# Substitutions in a minibinder against a Nonomuraea anti-sigma factor

The target is an anti-sigma regulatory factor (Ser/Thr protein kinase) from Nonomuraea.

Target sequence: MTWSFTRADARHLRRSLATHVAGRGLSGVRCAEFVLAVHEGVMNVVEHGGGAGRVRLWRARHLLCCEISDGGPGIPTQCLDRAGMPGPDGECGRGLWLMDQLTDTVTVTSGLQGTVIQISVRLPA

Starting binder sequence: QNPSSYLSAEALGFYKGMLEIAKAKDPNSLIAKILKERVQLILKANPDAPEDEEEKNFYLKLVQ

Co-folded model of the target and the binder:
């Protein structure tokens, strides 16, 4: 499942994502937390990635996976440090920190070719 | 730069719901703190988003 988005699409993307996440076996609070994690990733792309990007949602056996990507200039290095919560001026880092707290895995690859953020959660048996 | 465009009035209900969940788990958590900041930023940029005085007072209590 794939969505292209710009800044104006955030509400539609969030609603569509929630429907598809629920249909793939993640419900209630866990669904809401997953949607929040993706929303924070989308906001990072809109702010740092040139304002447009793509979201891809898939299931790999026991994992629900989501990839947020853009072809922009990449995320500043200070935003990639998730060891502690960034200070008030570290808005992009707070989003990535929050994604890490809400999901089972977060990986970020970022450079001059753009950014790829991948998140996953383990689905119930 | 101004991230307020991500934090539009449309997202207020979403962040409200997420903050309620986070506070129920641990009102003093760093997650709850970040979500309070998100709600506060949206309300500052959209002071008319609460529909009436009761809802406005609800948000004031929620972010405390």
């Amino acid at each position: 499942m794939t969505w292209s988005f710009t800044r104006a699409d955030a509400r539609h993307l969030r609603r569509s994502l929630a429907t598809h996440v629920a249909g793939r076996g993640l419900s209630g609070v866990r669904c809401a937390e997953f949607v929040l994690a993706v929303h924070e990733g989308v906001m990072n792309v809109v702010e740092h990635g040139g304002g447009a990007g793509r979201v891809r949602l898939w299931r790999a056996r026991h994992l629900l996976c989501c990839e947020i990507s853009d072809g922009g200039p990449g995320i500043p290095t200070q935003c990639l440090d998730r060891a502690g919560m960034p200070g008030p001026d570290g808005e992009c880092g707070r989003g990535l920190w929050l994604m890490d707290q809400l999901t089972d895995t977060v990986t970020v690859t970022s450079g001059l070719q753009g950014t790829v953020i991948q998140i996953s959660v383990r689905l119930p048996a | 730069q101004n991230p307020s465009s991500y934090l539009s009035a449309e997202a207020l209900g979403f962040y409200k719901g997420m903050l309620e969940i986070a506070k129920a788990k641990d009102p003093n958590s760093l997650i709850a703190k970040i979500l309070k900041e998100r709600v506060q930023l949206i309300l500052k940029a959209n002071p008319d988003a609460p529909e009436d005085e009761e809802e406005k007072n609800f948000y004031l209590k929620l972010v405390q």

All structures and outcomes here are computed predictions of the interface, and none has been tested by experiment.

## Round 1: Y15M and E37Q

Problem: What do Y15M and E37Q do to the starting binder?

Solution: The predicted effect is negative, so the starting design stays. In the binder's first helix, Y15 packs against target L36 and H39 and hydrogen-bonds to H39 and E40. Methionine, lacking the ring and hydroxyl, keeps only L36. In the second helix, E37Q reduces a salt bridge with target R94 to a hydrogen bond. Either loss could matter.

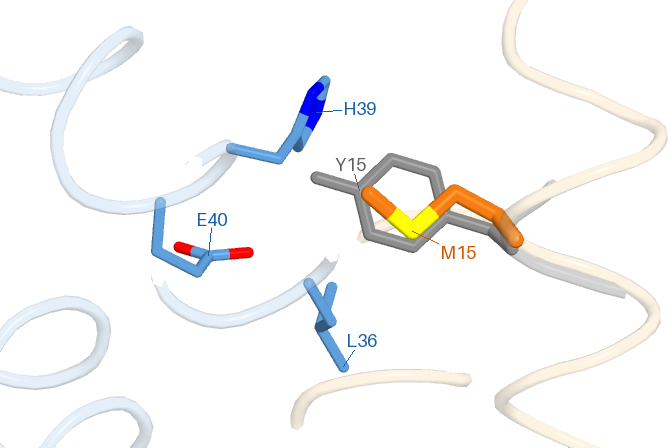
Y15M, with the old side chain in gray, the new one in orange, and target L36, H39 and E40 in blue. In every panel, a dashed line is a polar contact in that particular model; the text follows the consensus of the predictions, so the two can differ.

## Round 2: N2L and L30Q

Problem: How does the binder fare with N2L in its opening loop and L30Q in its second helix?

Solution: It comes out ahead in the prediction and becomes the best design so far. Binder position 2 has no stable contact either way, and Q30 rests on target M85 and W97 as leucine did. The benefit may be indirect: binder P3 now packs against target E47, while binder S4 and Y6 gain hydrogen bonds to target R7 and E40, respectively.

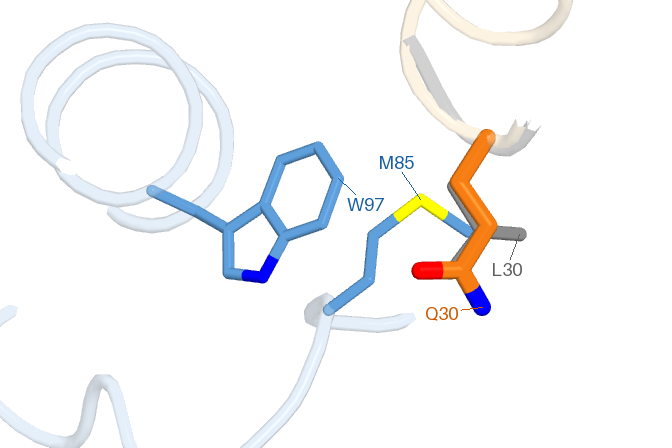
L30Q beside target M85 and W97.

## Round 3: P3R and Y6W

Problem: What follows from placing P3R and Y6W in the opening loop?

Solution: The pair is predicted to be neutral and is not kept. Binder Y6 touches target E40 and M43, whereas the larger tryptophan spreads across a patch including target F5, L13, H39, V42, M43 and V46. P3R gives up the contact with target E47. The contacts do not explain why so much extra packing brings no gain.

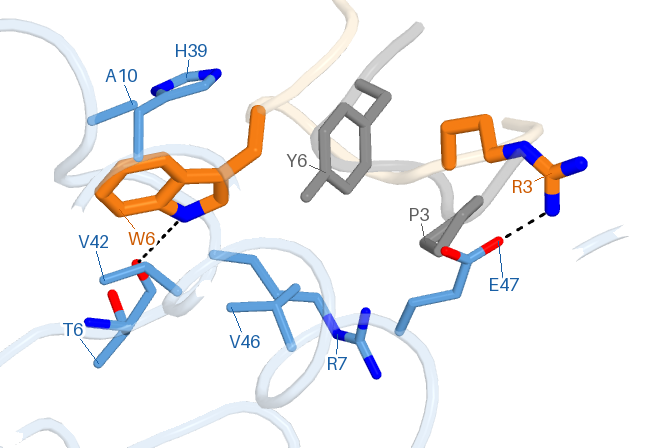
Y6W and P3R near target R7, H39, V46 and E47, with the old binder laid onto the new pose.

## Round 4: E10V and E37V

Problem: What happens when E10V and E37V turn two helical glutamates into valines?

Solution: Predicted binding is far weaker than for the best design so far, and the binder cannot be placed reliably. Binder E10 and E37 had formed salt bridges with target R14 and R94, respectively. Valine can make neither and is a poor helix former, so both charge and shape may suffer.

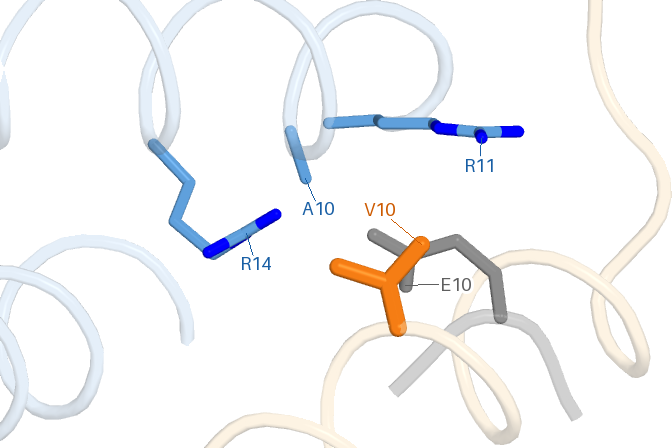
E10V with target A10, R11 and R14.

## Round 5: K25I, I31A and I34K

Problem: How do K25I, I31A and I34K affect the interface?

Solution: By the model, this variant is much less likely to bind, and it finds no convincing position. K25I removes the charge that paired with target E33. Binder I31 had packed against target W97, L98 and Q101, and binder I34 against target M85 and W97. Shrinking one and charging the other plausibly spoils the fit to this largely hydrophobic patch.

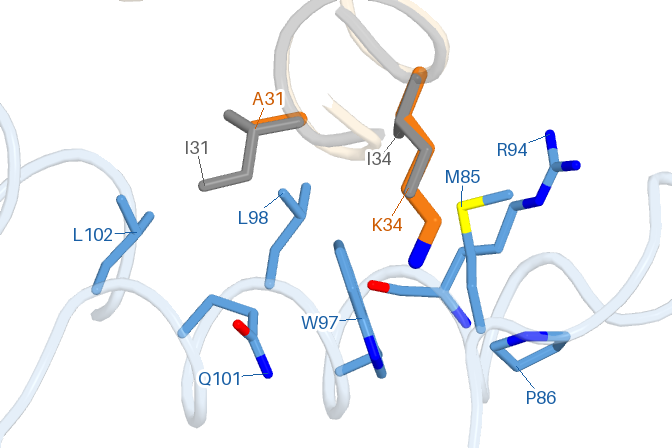
I34K and I31A near target M85, W97, L98 and Q101, with the variant laid onto the earlier pose.

## Round 6: Y6F, Q30E and L35M

Problem: What is the combined effect of Y6F, Q30E and L35M?

Solution: The set is predicted to be deleterious. Without its hydroxyl, binder F6 keeps target M43 but loses the hydrogen bond to E40. Q30E leaves its contacts unchanged, and L35M adds target L98 to L36, while binder I31 loses target Q101. The missing hydrogen bond is one possible cause.

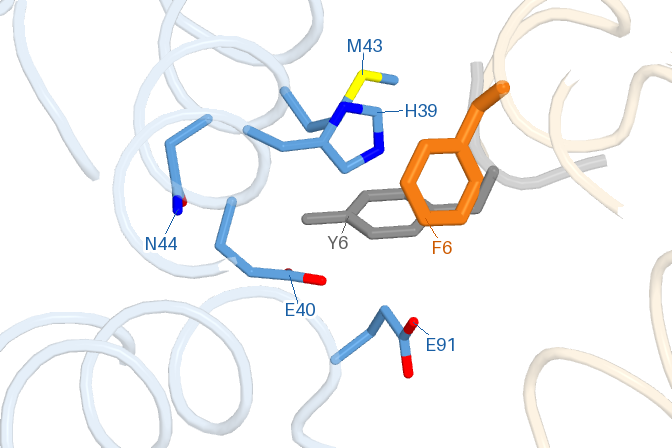
Y6F among target H39, E40 and M43.

## Round 7: E10D and M18A

Problem: Where do E10D and M18A, both in the first helix, leave the design?

Solution: It comes out behind in the prediction. The shorter binder D10 moves its salt bridge from target R14 to R11, holding R14 through a backbone hydrogen bond. Binder M18 had covered target A32, E33 and L36, but alanine reaches only L36, which may leave the helix underpacked.

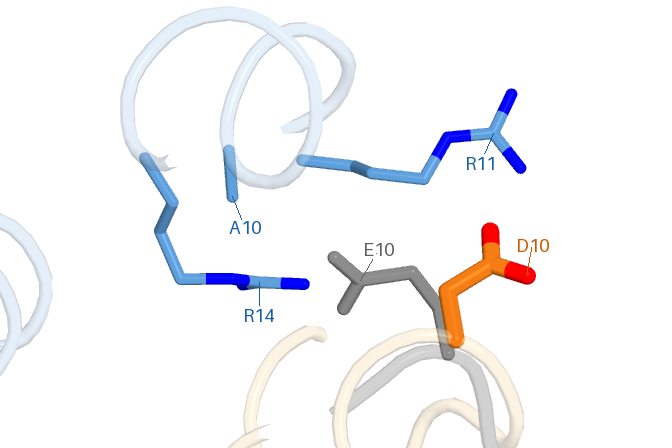
E10D beside target A10, R11 and R14.

## Round 8: L2H, E10D and R38K

Problem: What if E10D comes with L2H and R38K instead?

Solution: Predicted binding is weaker than for the best design so far. Binder position 2 still has no lasting contact, and D10 again pairs with target R11 in place of R14. Binder K38 preserves arginine's salt bridge to target E40, but binder S4 and Y6 lose their hydrogen bonds. No single substitution can be blamed.

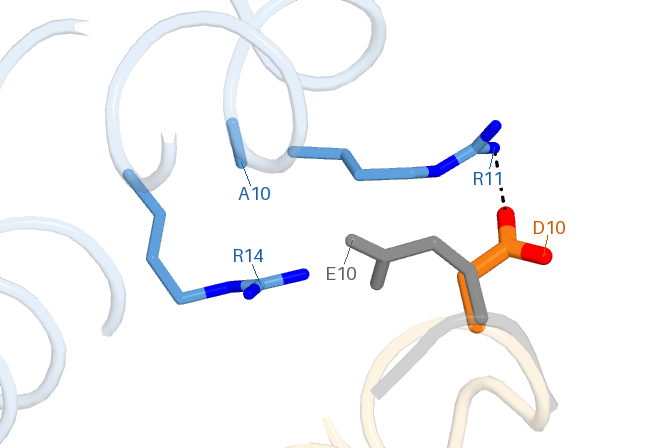
E10D shown with target A10, R11 and R14.

## Round 9: L35Q and R38D

Problem: How does the second helix respond to L35Q and R38D?

Solution: The predicted effect is strongly negative, leaving no dependable bound arrangement. Binder L35 had rested on target L36, and binder R38 had paired with target E40. Glutamine makes the first site polar, and aspartate probably turns attraction into repulsion at the second.

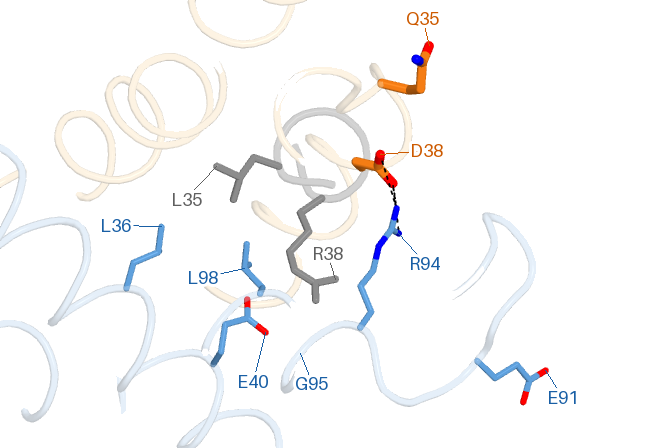
R38D and L35Q near target L36, E40, R94 and L98.

## Round 10: F14I and E37A

Problem: What comes of combining F14I with E37A?

Solution: The variant falls far behind in the prediction. In the first helix, binder F14 spans target R14, V35, L36 and H39, whereas isoleucine touches only L36. E37A removes the salt bridge to target R94, and the binder shifts. A broad ring seems to fill the site better than a branched side chain, although the lost charge may contribute.

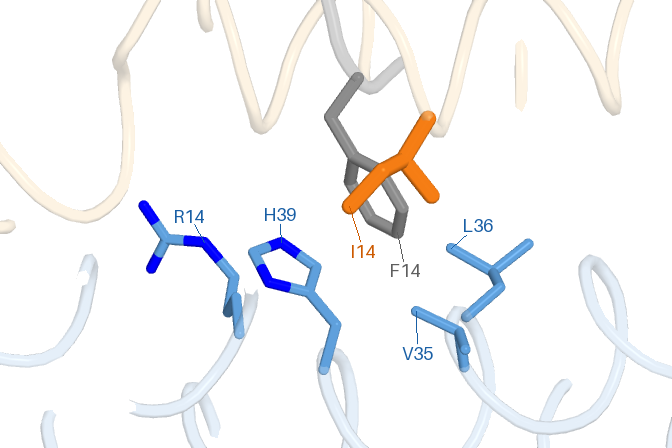
F14I with target R14, V35, L36 and H39.

## Round 11: F14N and E37S

Problem: How do the polar substitutions F14N and E37S fare at those positions?

Solution: They are predicted to be highly deleterious, and no trustworthy placement emerges. Asparagine probably cannot replace the ring's packing against target V35 and L36, and serine has no charge to offer target R94.

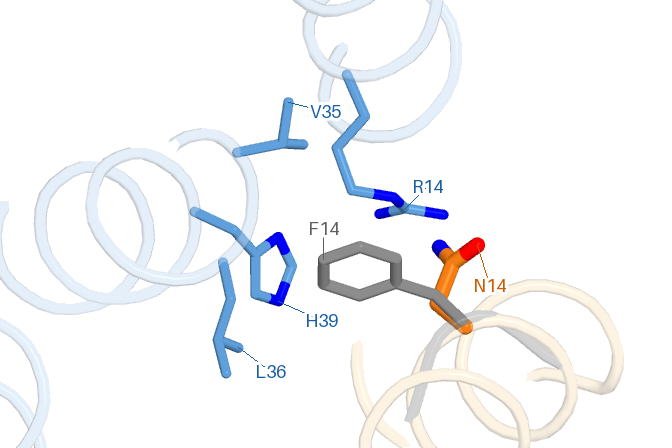
F14N near target R14, V35, L36 and H39, with the variant laid onto the earlier pose.

## Round 12: P3H, S5V and I31E

Problem: What do P3H, S5V and I31E do together?

Solution: Binding becomes much less likely, by the model, which cannot settle on a pose. Binder P3 had touched target E47, and S5V removes a hydroxyl that bonded to target R7 and E47. I31E would bring a charge against target W97 and L98, where burying it is probably costly.

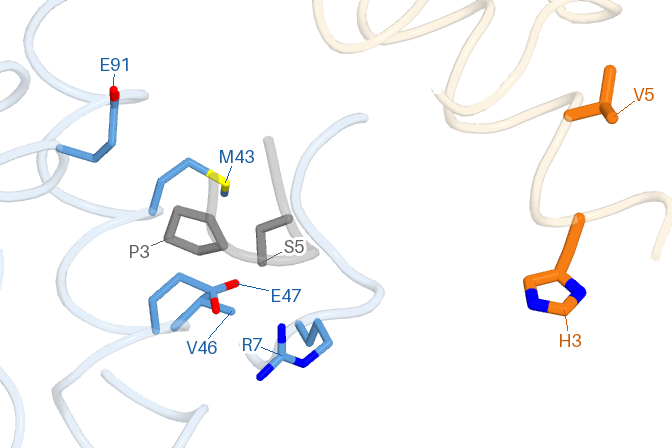
P3H and S5V near target R7 and E47, with the variant laid onto the earlier pose.

## Round 13: P3S and A11D

Problem: What results from P3S in the loop and A11D in the first helix?

Solution: The predicted effect is positive, and both join the best design so far. Binder A11 only grazed target R14, but aspartate forms salt bridges with R7 and R14. Binder D52 and E54 also gain bridges to target R11, with E54 reaching target R15 too. Matching this arginine-rich surface plausibly outweighs the losses, which include binder E10's bridge to target R14 and most of position 3's contact with target E47.

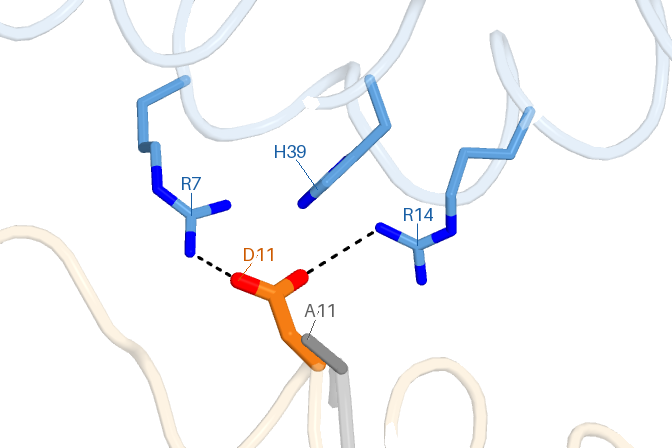
A11D with target R7, R14 and H39.

## Round 14: I31S and E55F

Problem: How does the updated design take I31S and E55F?

Solution: Predicted binding is weaker. Binder I31 had packed against target L98 and Q101, while the small serine only brushes W97 and L98. In the third helix, E55F gives up salt bridges to target R11 and R14 and finds no stable contact in return. Both losses may count.

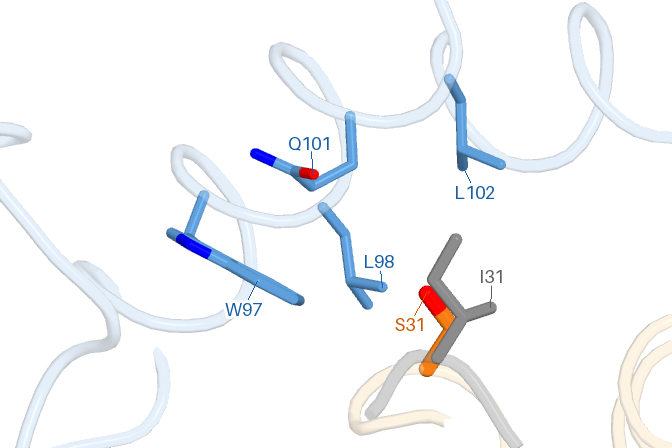
I31S beside target W97, L98, Q101 and L102.

## Round 15: Q1W and F14S

Problem: What is the effect of Q1W together with F14S?

Solution: The prediction puts this pair far behind. Binder Q1 had hardly met the target, and tryptophan now lies against target H48. Binder S14 hydrogen-bonds to target R14 but loses all the ring's packing. The binder moves, breaking its Y15 hydrogen bond to target H39 and its K25 salt bridge to target E33, which suggests that F14 helps hold it in place.

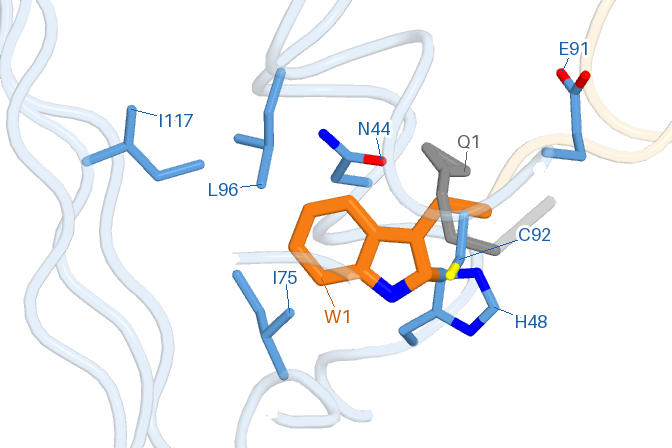
Q1W near target N44, H48 and E91.

## Round 16: Q1W, F14Q and Q30L

Problem: What if Q1W is combined with F14Q and Q30L?

Solution: The predicted effect is again strongly negative. Binder W1 makes only glancing contact, and Q30L trades target M85 for P88 while keeping W97. Binder Q14 touches target L36 and hydrogen-bonds to H39 and the A32 backbone, yet the pose shifts and binder Y15 loses target H39. Polar bonds appear to be a poor exchange for the ring.

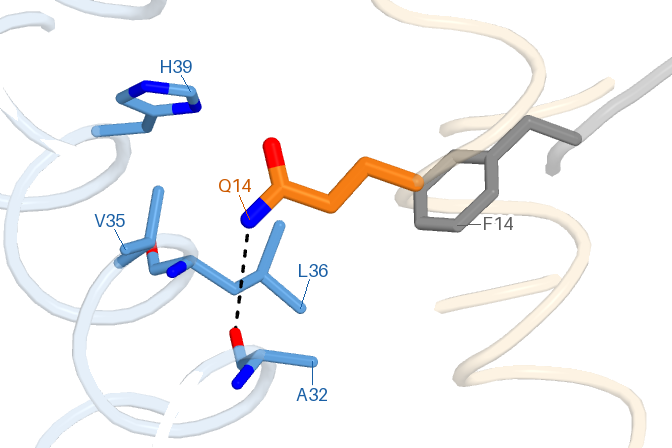
F14Q with target A32, V35, L36 and H39, with the old binder laid onto the new pose.

## Round 17: I34V, E55K and F58D

Problem: How do I34V, E55K and F58D change the prediction?

Solution: The variant is less likely to bind, by the model. The smaller binder V34 keeps target R94 and W97 but loses L98. E55K reverses a charge that paired with target R11 and R14, and F58D abandons packing against target R15 and A18. The binder shifts, perhaps because its third helix has lost these holds.

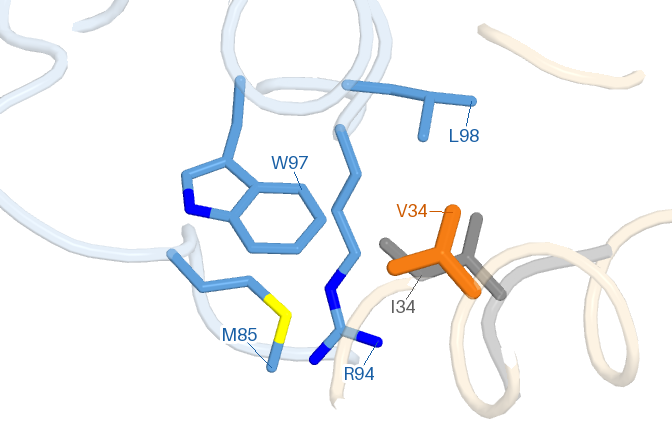
I34V beside target M85, R94, W97 and L98.

## Round 18: S8W and F14V

Problem: What happens with S8W in the loop and F14V in the first helix?

Solution: Predicted binding is much weaker. Binder S8 only skimmed target R7, and tryptophan gains packing on target R11. Binder V14, however, keeps target R14 and L36 while losing V35 and H39, and the binder changes position. Once more, a smaller side chain seems unable to span this site.

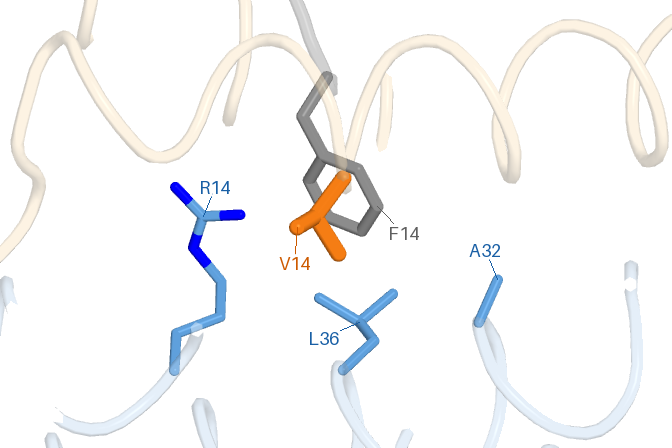
F14V near target R14, A32 and L36, with the old binder laid onto the new pose.

## Round 19: E10D, E54I and V63A

Problem: Where do E10D, E54I and V63A take the design?

Solution: They are predicted to be beneficial, and all three are kept. In the third helix, binder V63 had packed against target G28 and V29. Alanine retains V29 and gains a backbone-to-backbone hydrogen bond with it, perhaps by allowing a closer approach. E10D turns a marginal contact into a backbone hydrogen bond to target R14, while E54I loses salt bridges to target R11 and R15. Binder I31 and Y59 gain packing on target W97 and R14, respectively. The credit cannot be assigned to any one substitution.

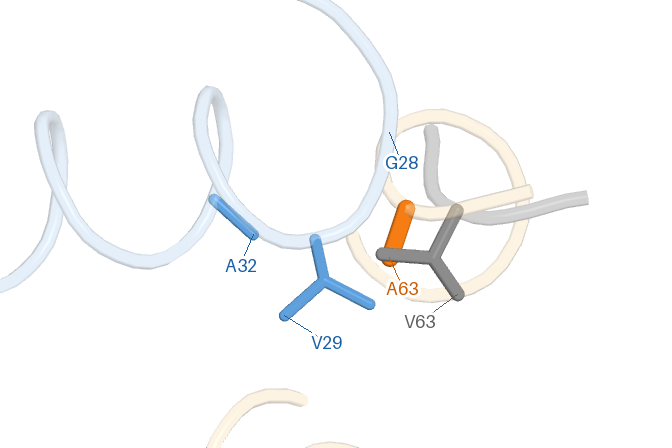
V63A with target G28, V29 and A32.

## The resulting design

The overall best design carries N2L, P3S, E10D, A11D, L30Q, E54I and V63A. It comes out far ahead of the start in the prediction, with a confidently modelled interface.

Final binder sequence: QLSSSYLSADDLGFYKGMLEIAKAKDPNSQIAKILKERVQLILKANPDAPEDEIEKNFYLKLAQ

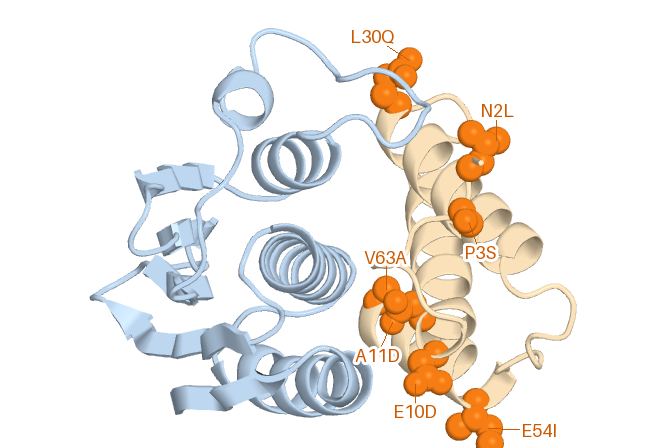
The final complex, with the target in pale blue, the binder in pale orange, and side chains that differ from the start as orange spheres.

## What the predictions favor

Because substitutions always come in groups, these preferences are inferences.

In the binder's first helix, the predictions favor phenylalanine at position 14, against target R14, V35, L36 and H39. Every variant replacing it falls far behind. Nearby, they favor binder Y15 for hydrogen bonds to target H39 and E40, and a long nonpolar M18 against target A32 and L36. In the second helix, hydrophobic I31, I34 and L35 suit the surface formed by target L36, M85, W97 and L98.

Around this core, complementary charges are favored: acidic binder D11, D52 and E55 facing target R11 and R14, binder E37 facing target R94, and basic binder K25 and R38 facing target E33 and E40. In the third helix, binder F58 packs against target R15 and A18, and the small binder A63 fits beside target V29.

The changes to avoid are shrinking the core side chains, making them polar, and reversing paired charges. Extra contacts alone are a poor guide: no variant with an added tryptophan comes out ahead, while the best design does without salt bridges from binder positions 10 and 54.